Interviewer: What chemical problem does this site pose?

Designer: The target, a DUF2288 domain-containing protein from Pseudomonadota, offers hydrophobic side chains interspersed with acidic and basic ones across helices, strands and loops. A binder has to cover the nonpolar surface while accommodating those charges. Every structure here, and every verdict on whether a substitution helps, hurts or leaves binding alone, is computed rather than measured.

Interviewer: The target sequence is: MTEPIELMRAKLNTETAKTDWAELRPFFAKGQLIKVDNRLDLVDVAAHIAADDTESVREWMMSGQLVKLDDKTALDWEERKPAIWTVVLAPWILVQERGH

The starting nanobody, our first parent, is: QVQLVESGGGSVQAGGSLRLSCAASGSTSRIFSMGWFRQAPGKEREGVAALYVYLGITYYADSVKGRFTVSLDNAKNTVYLQMNSLKPEDTALYYCAADLRLPREILRPESYSYWGQGTQVTVSA

Predicted structure:
Amino acid sequence: MTEPIELMRAKLNTETAKTDWAELRPFFAKGQLIKVDNRLDLVDVAAHIAADDTESVREWMMSGQLVKLDDKTALDWEERKPAIWTVVLAPWILVQERGH
Amino acid sequence: QVQLVESGGGSVQAGGSLRLSCAASGSTSRIFSMGWFRQAPGKEREGVAALYVYLGITYYADSVKGRFTVSLDNAKNTVYLQMNSLKPEDTALYYCAADLRLPREILRPESYSYWGQGTQVTVSA
């Protein structure tokens, strides 16, 4: 499944959702949330994953820009209830809080 | 090139436990995902459990959730499958698999290029 990045970005932009932590909590409990560093464009990251760009994804994971959501962040989001942007690319659930 | 060697299979009574191991060798630094698959006689090979190596996030078939745990020892390039509360339906040849690409369907056998020879698990009633 390989499509041009720009086509994938357009599809994913329409599928990006603002999501409350309460909706994400069950997926965190299953260990399925991937936090995207706030310096990255969430849709761009999702498009590269959908395009099977293994090298970009590996580099982001090795540099800590894509990480499994940790307990500290989950607690912070539970307390602050910020707006969280979400893209689902099964089995990947990508989440990002706006940079602040 | 990646080579995978499974071990730890055997016979056990229902309710018992087994731990499978899969040692990877060769170009192991490029492995993106590893998983366990199984095939019972007369059935198609099916995904059991898998993980992304860099993230440690794990995925399970519904039939094994809560009973099986997949884990990785990065220092040894070895993936494990801890199988608890075994049932006769778990009887199968179990395979370790690995891939160097980003598989979105991580429990599908078609997502994997490298396979071990398999280790037999037999669970008697």

Numbering runs sequentially along each chain, not by an antibody scheme. What happens with the binder's leucine 55 to tyrosine?

Designer: Leu55, in CDR2, rests against the target's Ile34, Met61, Val67 and Trp92. The mutant scores far below the parent and has no reliable binding pose. A rigid ring tipped with a hydroxyl may suit this nonpolar patch poorly.

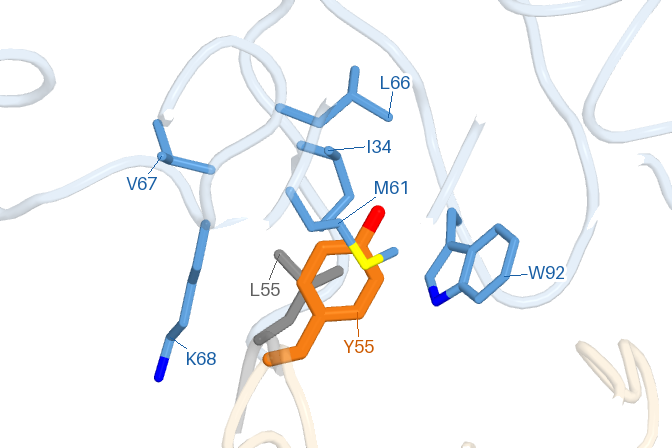
Leucine 55 to tyrosine near target Ile34, Met61, Val67 and Trp92, with the old side chain gray, the new one orange and target residues blue. Here and below, any dashes link polar atoms that lie close in one sampled model; the discussion ignores those that don't recur across predictions.

Interviewer: What about leucine 100 to serine, in CDR3?

Designer: Leu100 makes a backbone hydrogen bond to target Arg58. The predicted effect is neutral, so leucine stays. Ser100 only grazes the target's Thr54 and Arg58, without that bond, suggesting that neither the bond nor the leucine side chain contributes much.

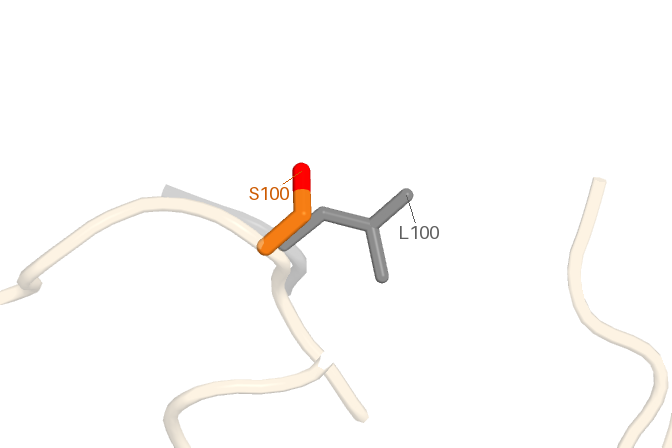
Leucine 100 to serine, with no target residue close enough to show.

Interviewer: And leucine 100 to phenylalanine?

Designer: From the same backbone contact with Arg58, this substitution is computed to be unfavorable. Phe100 hardly reaches the target. Binder Arg104 gains packing on target Pro91, but the binder's Leu55, Ile57 and Tyr59 lose contact with Trp92, Ile34 and Pro91, respectively. The ring may disturb how the loops sit.

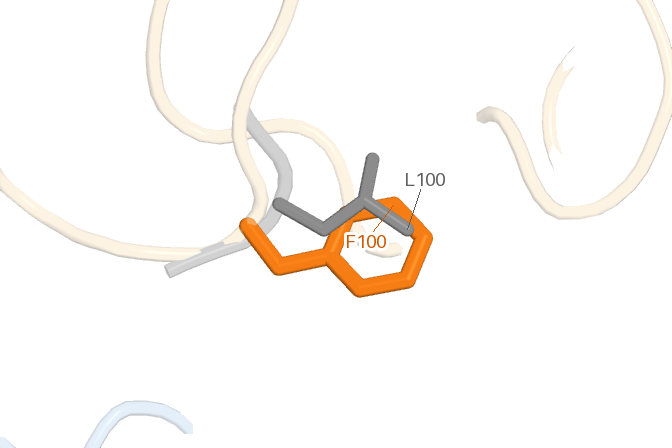
Leucine 100 to phenylalanine, with no target residue within drawing range.

Interviewer: How does tyrosine 59 to tryptophan fare?

Designer: Tyr59, in CDR2, lies against Pro91 in a target loop. The mutant is a poorer predicted binder. Trp59 keeps that contact and adds target Trp92, so the contacts alone don't explain the decline.

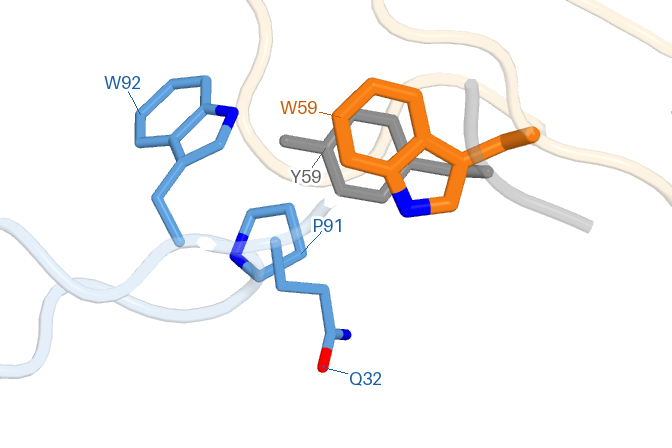
Tyrosine 59 to tryptophan beside target Gln32, Pro91 and Trp92.

Interviewer: What does arginine 104 to glutamate do?

Designer: Arg104, in CDR3, only brushes the target's Ile49, Ala50, Asp52, Ala90 and Pro91. The predicted effect is strongly negative, and no dependable pose emerges. Reversing the charge could bring repulsion from Asp52, besides giving up arginine's reach.

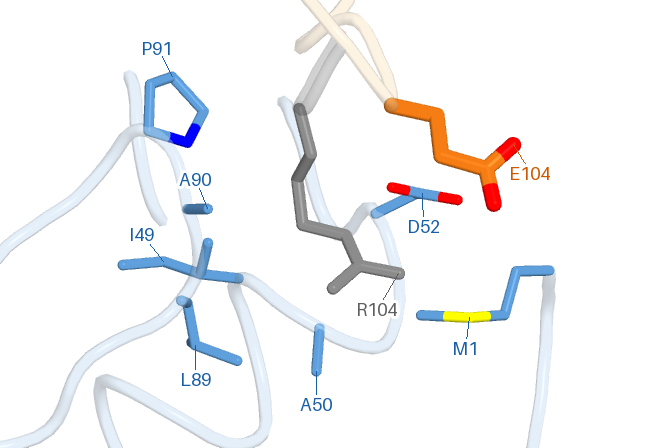
Arginine 104 to glutamate, overlaid on the parent's pose, near target Ile49, Asp52, Ala90 and Pro91.

Interviewer: Back in CDR2, what about leucine 55 to phenylalanine?

Designer: Leucine sits on the target's Ile34, Met61, Val67 and Trp92. This mutant scores below the parent. Phe55 keeps the first two but trades the others for Leu66. The binder's Leu102 and Arg104 gain packing, while Ile57, Tyr59 and Leu100 lose contacts. The ring seems to reseat the interface, so tyrosine's hydroxyl is probably not the whole problem.

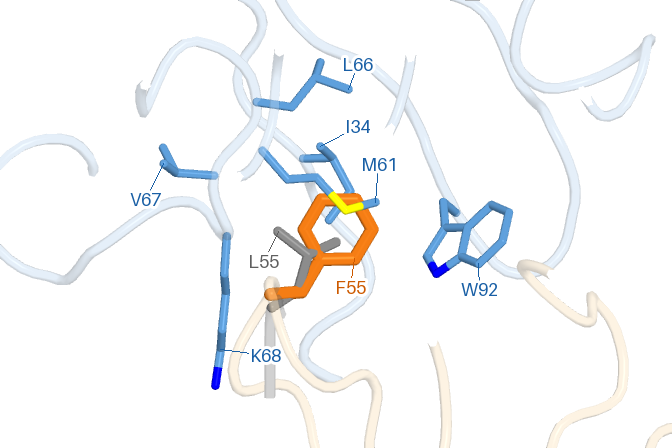
Leucine 55 to phenylalanine among target Ile34, Met61, Leu66, Val67 and Trp92.

Interviewer: And leucine 100 to valine?

Designer: Leu100 offers its backbone hydrogen bond to target Arg58. The mutant scores level with the parent, which is retained. Val100 preserves the bond. Taken with serine and phenylalanine, this suggests room for smaller side chains but not an aromatic ring.

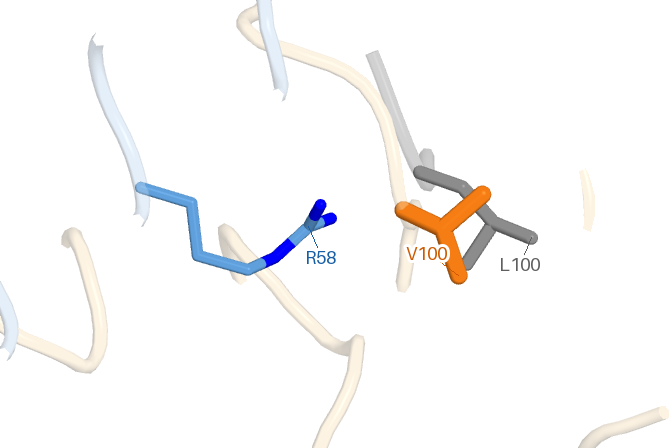
Leucine 100 to valine beside target Arg58.

Interviewer: What comes of arginine 104 to valine?

Designer: The arginine makes glancing contacts around target Asp52 and Pro91. Valine is computed to be unfavorable, with no trustworthy pose. Since a neutral residue also falls short, repulsion cannot be the entire story; arginine's length or positive charge probably matters in itself.

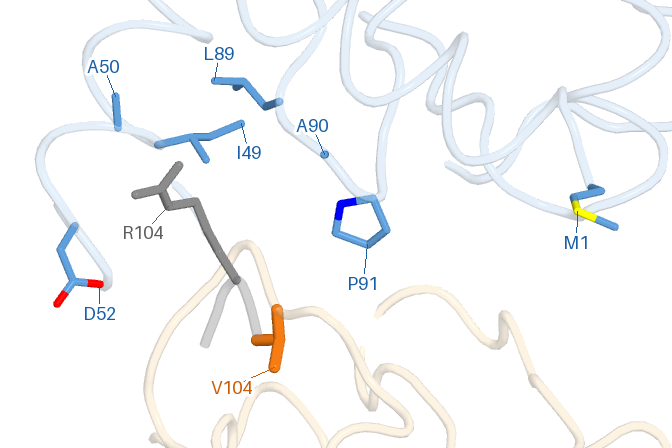
Arginine 104 to valine near target Ile49, Asp52, Ala90 and Pro91.

Interviewer: How about aspartate 99 to serine?

Designer: Asp99, in CDR3, has no lasting contact with the target. The mutant is a better predicted binder and becomes the parent. Ser99 makes no steady contact either, but binder Leu102 gains target Met61, and binder Arg104 gains Trp92. Meanwhile Leu55 loses Trp92, Ile57 loses Ile34, and Leu100 loses its hydrogen bond. The benefit is presumably indirect, through loop shape or the removal of a negative charge.

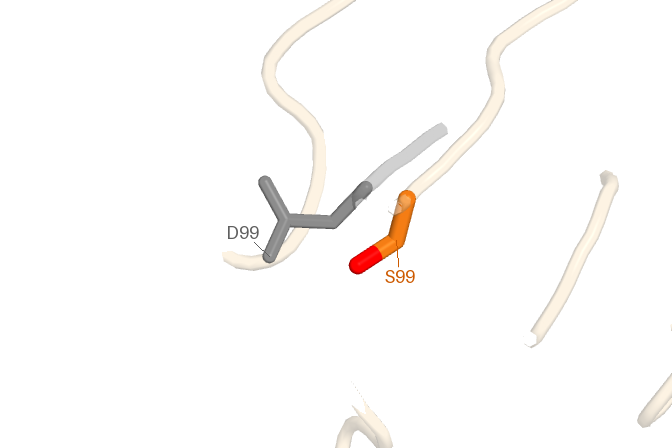
Aspartate 99 to serine, with no target residue near enough to appear.

Interviewer: With Ser99 in place, what does proline 103 to lysine do?

Designer: Pro103, also in CDR3, just skims target Trp92. The predicted effect is positive, and this substitution is carried forward too. Lys103 has no steady partner. However, binder Tyr52 gains a hydrogen bond to Trp92, and Ile57 and Leu100 recover their contacts, though Leu102 leaves Met61. Removing proline's backbone constraint may let the loop settle, or the added charge may help.

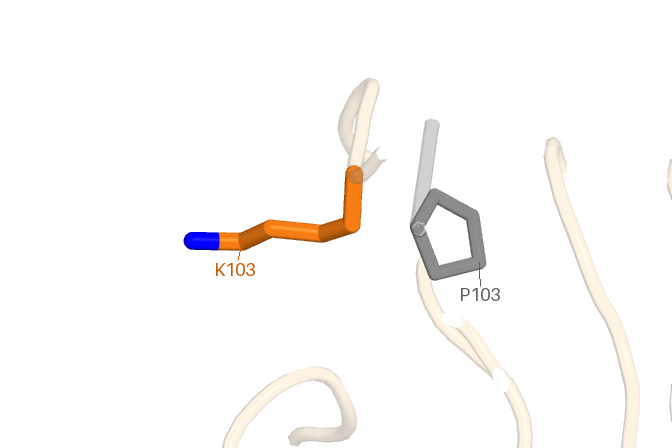
Proline 103 to lysine, with no target residue close enough to draw.

Interviewer: In CDR1, what about phenylalanine 32 to serine?

Designer: Phe32 covers Thr54, Val57, Arg58 and Met61 on a target helix. The mutant scores below the parent. Ser32 hydrogen-bonds to Arg58 but gives up the packing. The binder's Leu55 and Arg104 gain contacts, while Arg30 and Leu102 shed some. A small polar group apparently cannot replace the ring's broad nonpolar coverage.

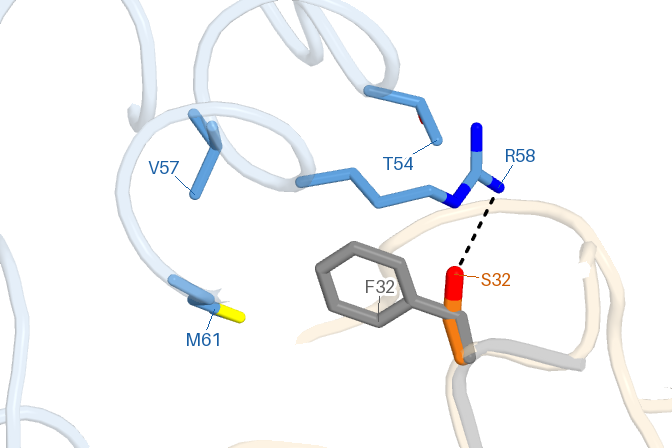
Phenylalanine 32 to serine facing target Thr54, Val57, Arg58 and Met61.

Interviewer: And leucine 55 to tryptophan?

Designer: In this parent, Leu55 touches the target's Ile34, Met61 and Val67. Predicted binding is essentially unchanged, so leucine remains. Trp55 adds Leu66 and Trp92, plus a hydrogen bond to the Leu66 backbone, and binder Arg101 forms a salt bridge with target Asp52. Yet the binder's Tyr52, Ile57 and Tyr59 each lose a contact, so gains and losses may cancel. Size alone cannot explain the smaller rings' results, although those arose in an earlier parent.

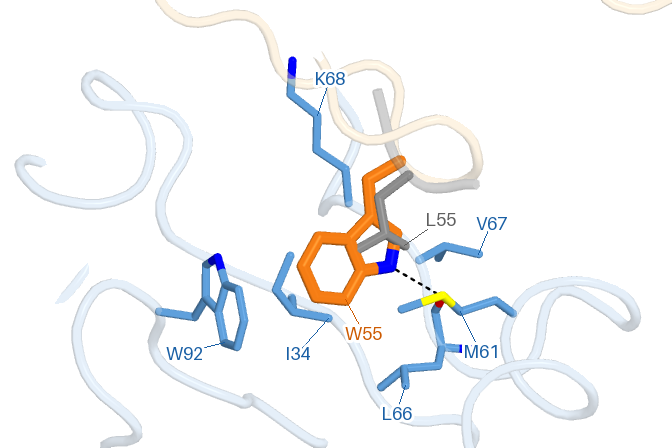
Leucine 55 to tryptophan among target Ile34, Met61, Leu66, Val67 and Trp92.

Interviewer: What happens with tyrosine 54 to methionine?

Designer: Tyr54, in CDR2, hydrogen-bonds to target Arg58 and leans on Arg58, Met61 and Met62. The substitution is computed to be favorable, making this the new parent. Met54 keeps only the packing on Arg58 and Met61. The binder's Phe32 and Leu55 both gain Trp92, while Arg104 loses a hydrogen bond to the backbone of target Leu89. A flexible side chain may let its neighbors seat more closely.

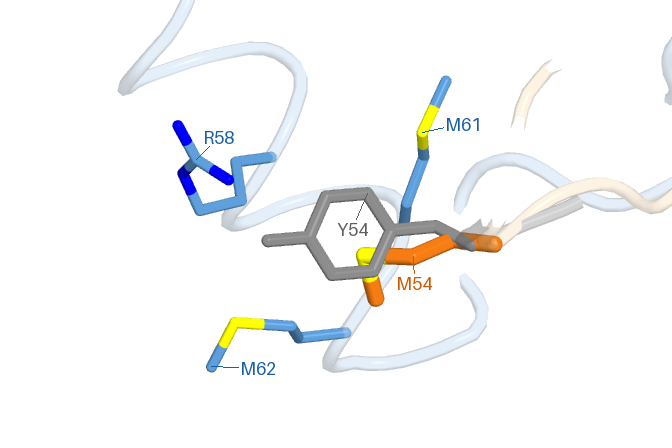
Tyrosine 54 to methionine beside target Arg58, Met61 and Met62.

Interviewer: How does leucine 102 to glycine fare?

Designer: Leu102, in CDR3, nestles against the target's Ile49, Asp52, Thr54, Val57 and Trp92, with a backbone hydrogen bond to Thr54. The mutant is a far poorer predicted binder. Gly102 holds no steady contact, and the pose shifts. Removing the side chain probably takes away a hydrophobic anchor and loosens the loop.

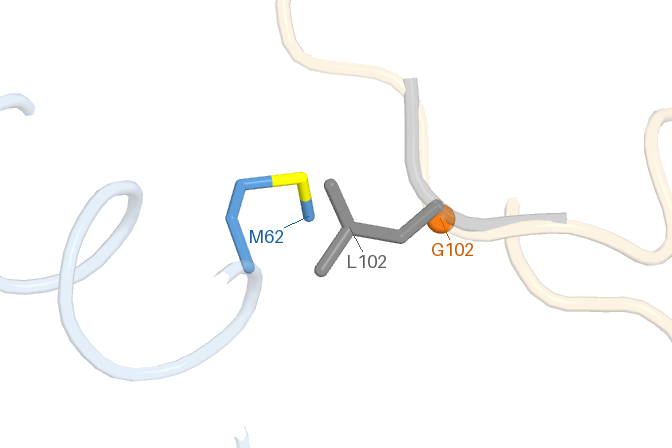
Leucine 102 to glycine, with the parent overlaid on the mutant's pose and target Met62 shown.

Interviewer: What about phenylalanine 32 to tryptophan?

Designer: Phe32 now spans the target's Thr54, Val57, Arg58, Met61 and Trp92. The predicted effect is negative. Trp32 loses Thr54 and Arg58, and binder Ile57 lets go of Ile34, though Arg104 regains its bond to Leu89. With serine also scoring lower, phenylalanine seems to have the size and shape this surface favors.

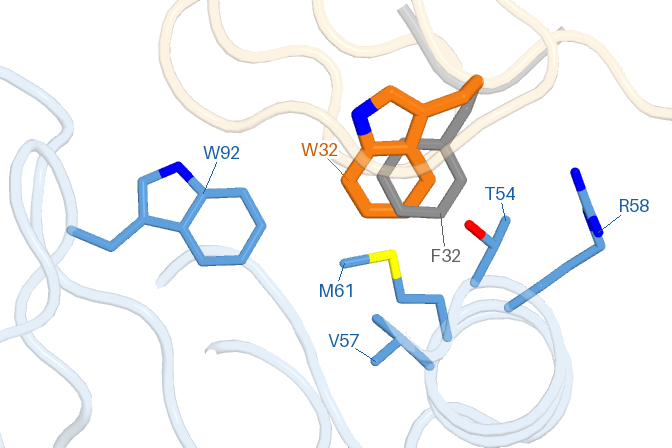
Phenylalanine 32 to tryptophan facing target Thr54, Val57, Arg58, Met61 and Trp92.

Interviewer: And leucine 55 to isoleucine?

Designer: Here Leu55 again meets the target's Ile34, Met61, Val67 and Trp92. The mutant scores about the same as the parent and is not adopted. Ile55 touches only Ile34 and Met61, hinting that an aliphatic residue covering those two can suffice.

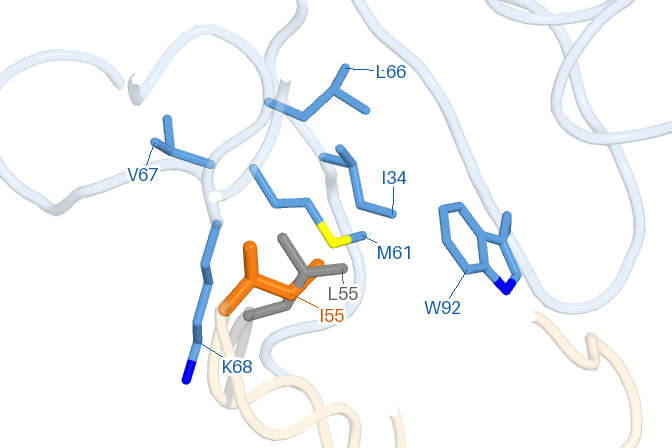
Leucine 55 to isoleucine near target Ile34, Met61, Val67 and Trp92.

Interviewer: What does leucine 102 to phenylalanine do?

Designer: Leu102 lies among the target's Ile49, Asp52, Thr54, Val57 and Trp92. Phenylalanine is computed to be unfavorable. It keeps all those contacts and the backbone bond to Thr54, and binder Lys103 gains a salt bridge with Asp52, but binder Phe32 loses Trp92. The larger ring may crowd the shared surface, though the contacts leave the cause uncertain.

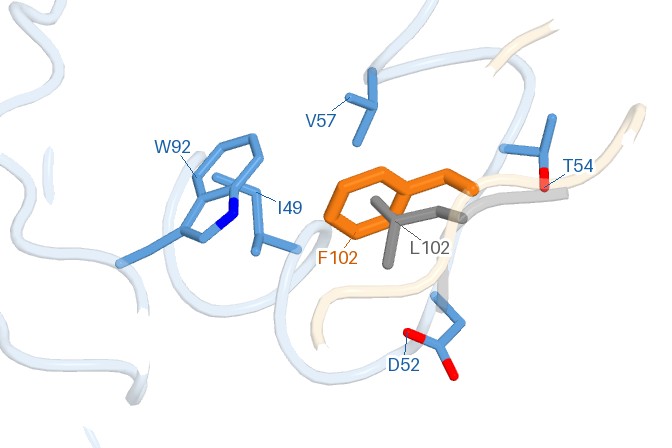
Leucine 102 to phenylalanine among target Ile49, Asp52, Thr54, Val57 and Trp92.

Interviewer: Which design comes out best overall?

Designer: The one combining aspartate 99 to serine, proline 103 to lysine and tyrosine 54 to methionine. It is a far better predicted binder than the starting nanobody, with a confidently modelled interface.

Its sequence is: QVQLVESGGGSVQAGGSLRLSCAASGSTSRIFSMGWFRQAPGKEREGVAALYVMLGITYYADSVKGRFTVSLDNAKNTVYLQMNSLKPEDTALYYCAASLRLKREILRPESYSYWGQGTQVTVSA

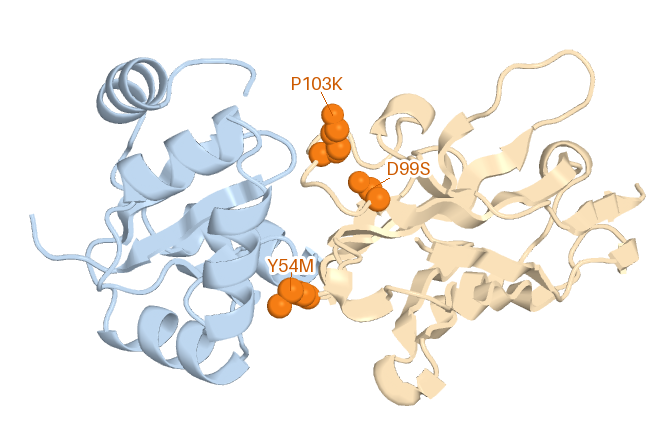
The final complex, with the target pale blue, the binder pale orange and side chains that differ from the start as orange spheres.

Interviewer: So what does this target want from a binder?

Designer: The predictions favor well-fitted hydrophobic side chains around the target's Val57, Met61 and Trp92. That means phenylalanine at binder position 32, leucine at 102, flexible methionine at 54, and leucine or isoleucine at 55, where tryptophan is tolerated. They favor tyrosine at 59 against target Pro91, and long, basic arginine at 104, which in the final model packs on Ile49, Leu89, Pro91 and Trp92 and hydrogen-bonds to the Ala90 backbone. The binder's Arg30, Tyr52 and Ile57 also engage target Glu55, Trp92 and Ile34, respectively, but have no mutants to show their worth.

Away from direct contact, the predictions prefer serine at 99 and lysine at 103. They argue against stripping down or enlarging 32 and 102, placing tyrosine or phenylalanine at 55, placing phenylalanine at 100, and making 104 acidic or short. Extra contacts alone do not make a better predicted binder here; a side chain also has to leave its neighbors well seated.